# Substitutions in a minibinder against Regulator of G protein signaling 21

A phenylalanine in a short loop, surrounded by glutamates, is the most distinctive residue of this site on Regulator of G protein signaling 21. The binder is a helical protein of 90 residues.

Target sequence: MPVKCCFHRSPTTETMAWSENMDTLLTNQAGLDAFRTFLKSEFSEENVEFWLACEDFKKTESAEKIASKARMIYSEFIEANAPKEINIDFSTRDLISKNIAEPTLKCFDEAQKLIYSLMAKDSFPRFLKSEIYKKLVNSKEIGNHKKWLPFL

Starting binder: SEEAKLQARAEMSLKKLRLIRDRMAEAEEDDLAELYRRQAALIFEQFDRIVFQSPAFADVGARERKLEEMREVIFAIVERYRIVRRAAQQ

All structures and outcomes here are computed, and none has been confirmed by experiment.

The binder's first helix lies across that phenylalanine, target Phe43. Its second helix follows the target loop from Ala80 to Asp89 and also meets target Leu118 and Asp122. Each candidate is made from, and compared with, the working design, meaning the best sequence so far.

1. For binding to the target, R9Y/K15P is predicted to be very harmful. In the first helix, binder Arg9 hydrogen-bonds to the backbone of target Asn81, and binder Lys15 rests against target Phe43. The candidate has no reliable placement. Proline may disrupt the helix and tyrosine may forfeit the hydrogen bond, but their effects cannot be separated.

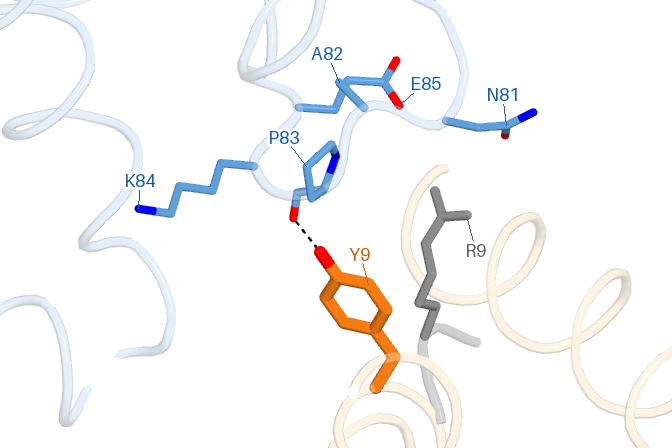
R9Y near target Asn81 through Glu85, with the old side chain gray, the new one orange and target residues blue. These views use one predicted model apiece and draw its polar contacts as dashes; the text follows the consensus of the predictions, so the two can differ.

2. Looking at R49Q, the predicted binding verdict is unfavorable. From the second helix, binder Arg49 touches target Ala80, hydrogen-bonds to target Asn81 and forms a salt bridge with target Glu85. With glutamine the binding mode becomes uncertain, plausibly because a shorter, neutral side chain cannot maintain that network.

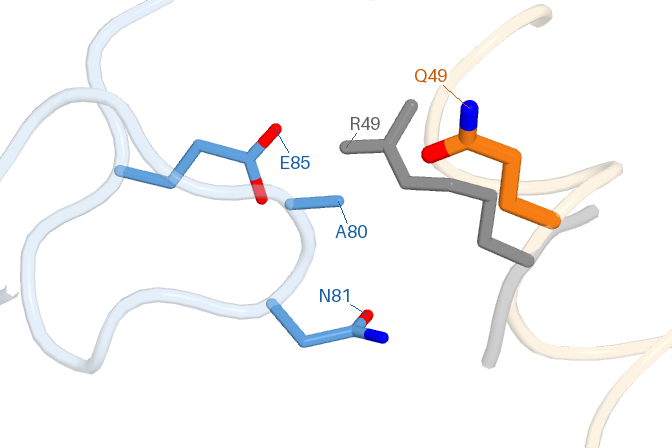
R49Q beside target Ala80, Asn81 and Glu85.

3. Once R23E/Q39W/R49N is in the sequence, affinity is expected to be much lower. Besides replacing binder Arg49, this reverses the charge of binder Arg23, which pairs with target Glu42, and puts a bulky ring where binder Gln39 meets target Leu118. No dependable complex emerges, and any of these changes could contribute.

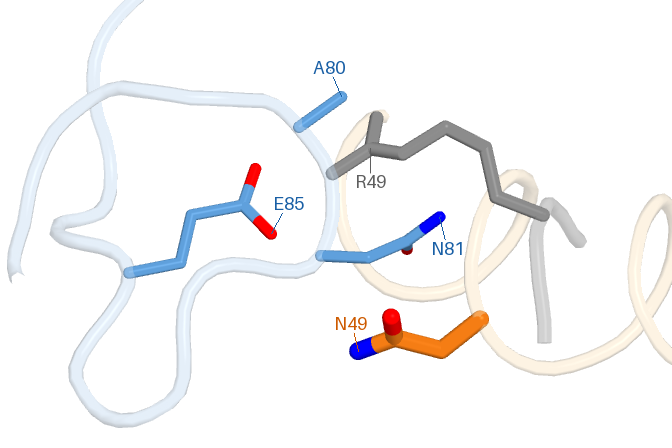
R49N, superimposed on the earlier pose, with target Ala80, Asn81 and Glu85.

4. The R23N/Y36A/R49E candidate gives a predicted loss of affinity. Alanine cannot make the hydrogen bond from binder Tyr36 to target Asp122, and the binder gives up the positive charges facing target Glu42 and Glu85. The new arrangement is too uncertain to show which matters most.

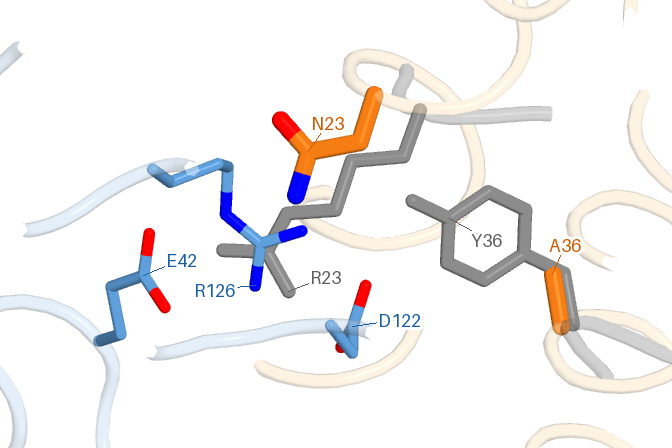
R23N and Y36A with target Glu42, Asp122 and Arg126.

5. It seems from the prediction that R9Q binds much less strongly than the working design. Binder Arg9 changes alone this time, and that is enough to leave the docking unresolved. Glutamine can donate hydrogen bonds, but apparently does not replace arginine against the backbone of target Asn81.

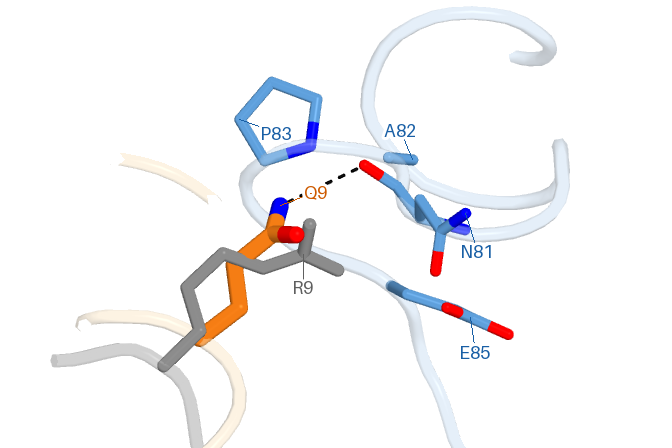
R9Q alongside target Asn81, Ala82, Pro83 and Glu85.

6. For modelled binding, K16Y/R49K is severely damaging. Binder Lys16 lies against target Phe43 and pairs with target Glu46, a salt bridge tyrosine cannot form. Lysine at binder position 49 keeps the charge but lacks arginine's broad hydrogen-bonding head. Without a trustworthy complex, neither substitution can be singled out.

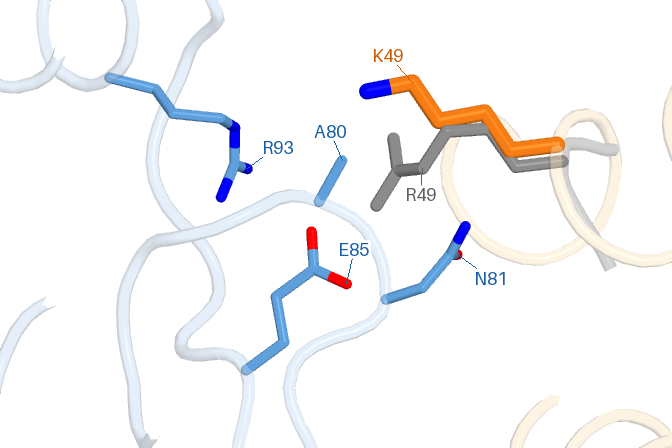
R49K, overlaid on the earlier pose, among target Ala80, Asn81, Glu85 and Arg93.

7. On L35K/Q46V/R49K, the computed verdict is strongly unfavorable. A charge replaces the hydrophobic contact of binder Leu35 with target Leu118, and valine, a poor helix former, replaces binder Gln46 beside target Glu85. Binder Arg49 is lost again too, so the candidate's failure to settle on the target has several possible causes.

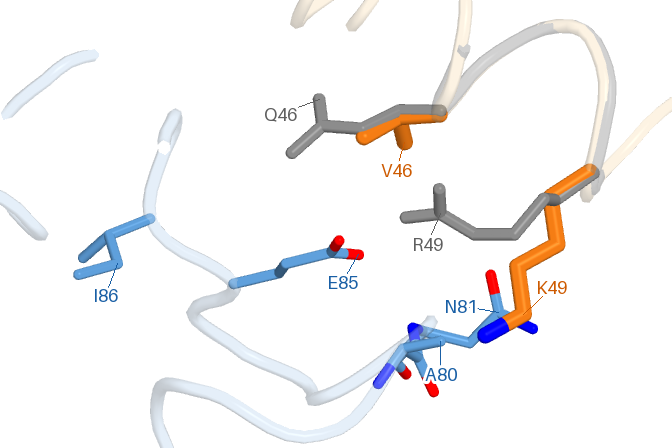
R49K and Q46V, placed on the earlier pose, with target Ala80, Asn81, Glu85 and Ile86.

8. With R38Q in place, predicted affinity is much higher. Binder Arg38, in the second helix, forms a salt bridge with target Asp89, whereas the glutamine has no lasting partner. Elsewhere, binder Tyr36 gains a hydrogen bond to target Arg126. The helix may seat better without the salt bridge, though the contacts do not explain so large a gain. This becomes the working design.

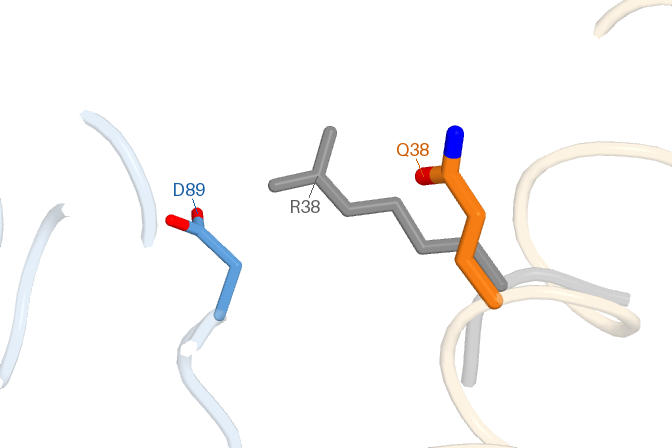
R38Q and target Asp89.

9. For target binding, L35Q/I43T/Q46F is computed to be very detrimental. In the working design, binder Leu35 meets target Leu118, binder Ile43 grazes target Asn87, and binder Gln46 hydrogen-bonds to that same asparagine. The candidate cannot be placed reliably. Making a hydrophobic contact polar and a polar contact hydrophobic could both be costly, but no substitution is isolated.

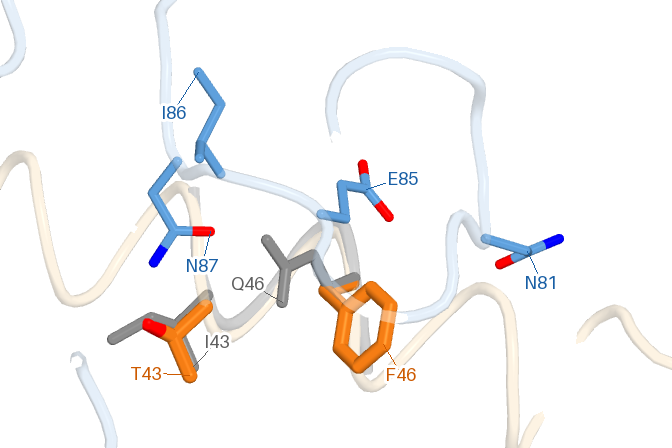
Q46F and I43T with target Asn81, Glu85, Ile86 and Asn87.

10. Looking at I43T/D48R, the predicted verdict is favorable. Binder Thr43 turns a glancing contact with target Asn87 into a hydrogen bond, while binder position 48 has no persistent contact before or after. Binder Arg9 gains a hydrogen bond to the backbone of target Ala82, and binder Gln53 gains one to target Asn81. Binder Arg23 loses a salt bridge to target Asp122, and binder Leu42 leaves target Asp89. The threonine hydroxyl is the more visible explanation, although D48R may contribute. Both are carried forward.

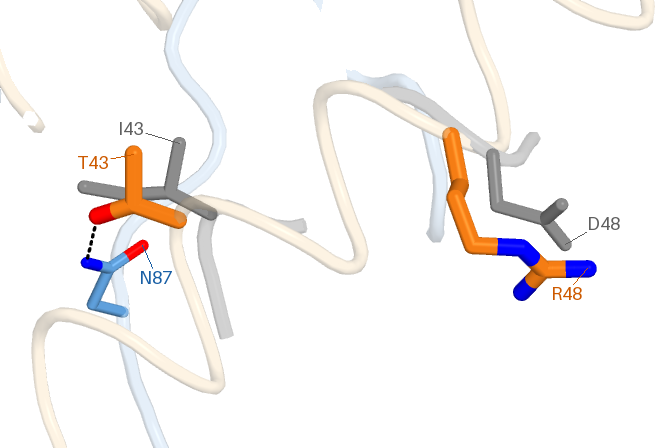
I43T and D48R with target Asn87.

11. Once R9I is introduced, expected affinity is lower. Binder Arg9 hydrogen-bonds to the backbone of target Asn81 and Ala82, whereas isoleucine only brushes that asparagine, and the bond from binder Gln53 disappears as well. A short, branched hydrocarbon appears ill suited to this polar loop edge.

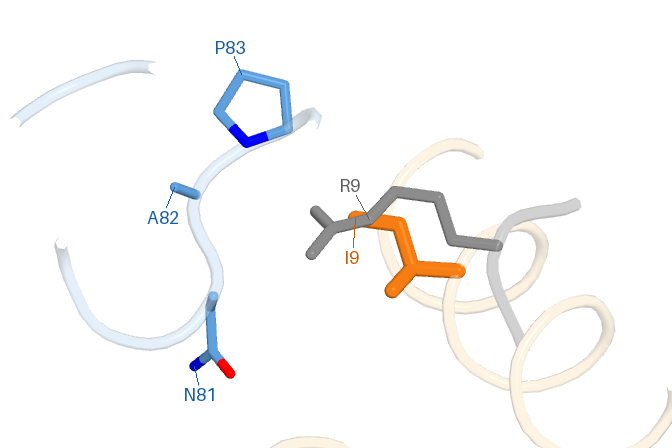
R9I next to target Asn81, Ala82 and Pro83.

12. The R23Q/Q39T/R49K candidate brings a large predicted loss of affinity. It removes the charge facing target Glu42, shortens binder Gln39, which now hydrogen-bonds to target Asn87, and replaces binder Arg49. No convincing pose results. Every candidate lacking that arginine has fared worse, though only R49Q tests it alone.

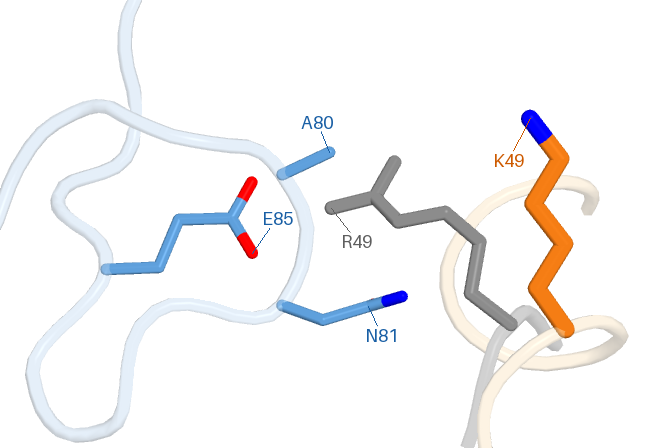
R49K, mapped onto the earlier pose, near target Ala80, Asn81 and Glu85.

13. As modelled, R9H/R23K/L32Q seems to bind about as strongly as the working design. Binder His9 leans on target Asn81 without the backbone hydrogen bonds, and binder Lys23 pairs with target Asp122 instead of Glu42. Binder position 32 loses a faint contact with target Lys121. Binder Leu19, Tyr36 and Gln39 also shed contacts, so the tie is not readily explained, but it suggests that the bonds from binder Arg9 are dispensable in some settings. The candidate is not kept.

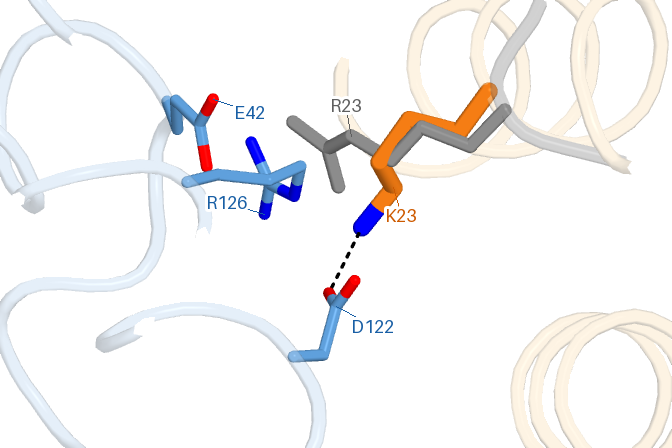
R23K among target Glu42, Asp122 and Arg126.

14. For predicted binding, K15R/L19H is inconsequential. Binder Arg15 still covers target Phe43, and binder His19 lies against target Glu42 and Phe43 as leucine did, so preserved packing may be enough here. Binder Arg9 picks up target Pro83, while the links from binder Arg23 to target Glu42 and from binder Tyr36 to target Arg126 lapse. The working design stays unchanged.

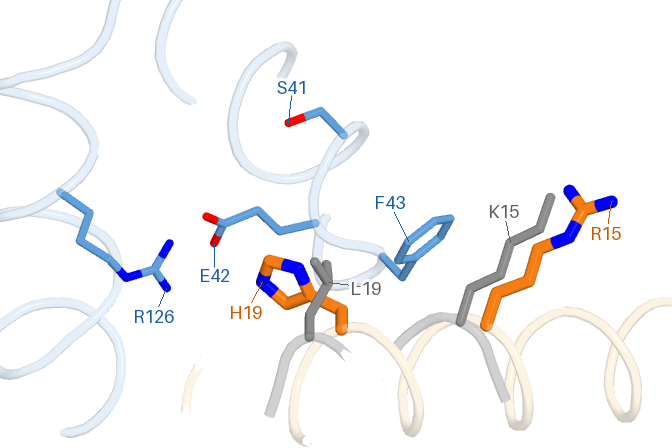
L19H and K15R with target Ser41, Glu42, Phe43 and Arg126.

15. With M12K/K16F/E68D in the sequence, computed affinity is higher. Binder Lys12 keeps methionine's contact with target Phe43 and adds salt bridges to target Glu45 and Glu46. Binder Phe16 gives up lysine's pairing with target Glu46 and sits against target Phe43 and Ser44. Binder Asp68, in the third helix, makes no stable target contact, and binder Tyr36 loses its bond to target Arg126. Moving the charge one helical turn while adding an aromatic ring probably suits this patch, although the substitutions are not tested separately. All are carried forward.

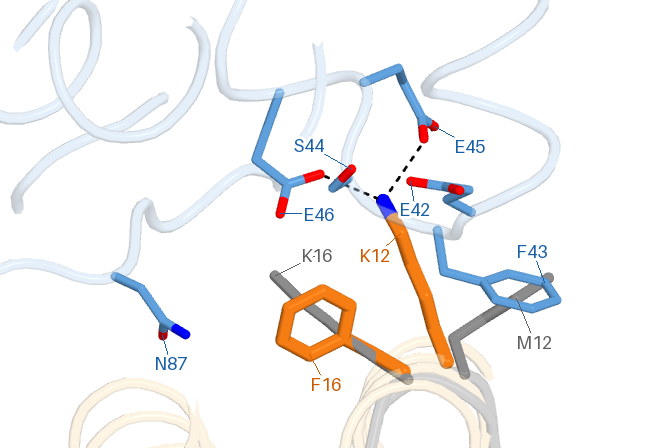
K16F and M12K with target Glu42 through Glu46 and Asn87.

16. The E29I candidate leaves predicted affinity about level. Binder position 29 lies in a loop, where neither glutamate nor isoleucine engages the target consistently, which probably accounts for the indifference. The substitution is not adopted.

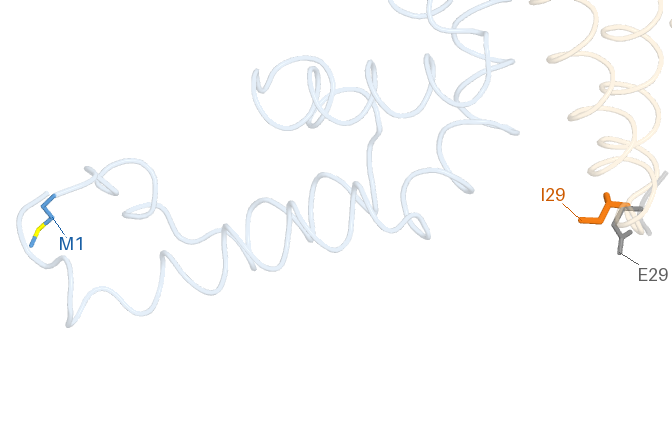
E29I, with target Met1 also drawn.

The best design overall is candidate 15, which carries M12K/K16F/R38Q/I43T/D48R/E68D. Its interface is confidently modelled, and its predicted binding is far better than that of the starting design.

Final sequence: SEEAKLQARAEKSLKFLRLIRDRMAEAEEDDLAELYRQQAALTFEQFRRIVFQSPAFADVGARERKLDEMREVIFAIVERYRIVRRAAQQ

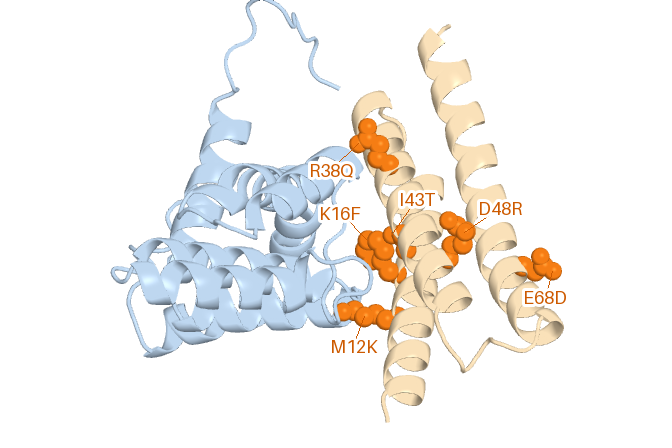
The whole final complex, with the target pale blue, the binder pale orange and side chains that differ from the start as orange spheres.

Around target Phe43, the predictions favor packing from binder positions 12, 15, 16 and 19, with Lys12 reaching the neighboring target glutamates and Phe16 against the ring. Binder positions 15 and 19 together tolerate arginine and histidine. Every candidate that holds level or improves also keeps a positive side chain at binder position 23, hydrophobic binder Leu35 facing target Leu118, and binder Tyr36 facing target Asp122, although these positions are only varied in combinations.

Along the target loop, the predictions favor hydrogen bonding: binder Arg49 for target Asn81 and Glu85, binder Arg9 for the loop backbone, and neutral, polar binder Gln39, Thr43 and Gln46 around target Asn87, with binder Leu42 packed alongside. They prefer glutamine to arginine at binder position 38, even at the cost of a salt bridge. They argue against replacing binder Arg49, against glutamine or isoleucine at binder position 9 and, more tentatively, against proline in the first helix or hydrophobic side chains at binder position 46.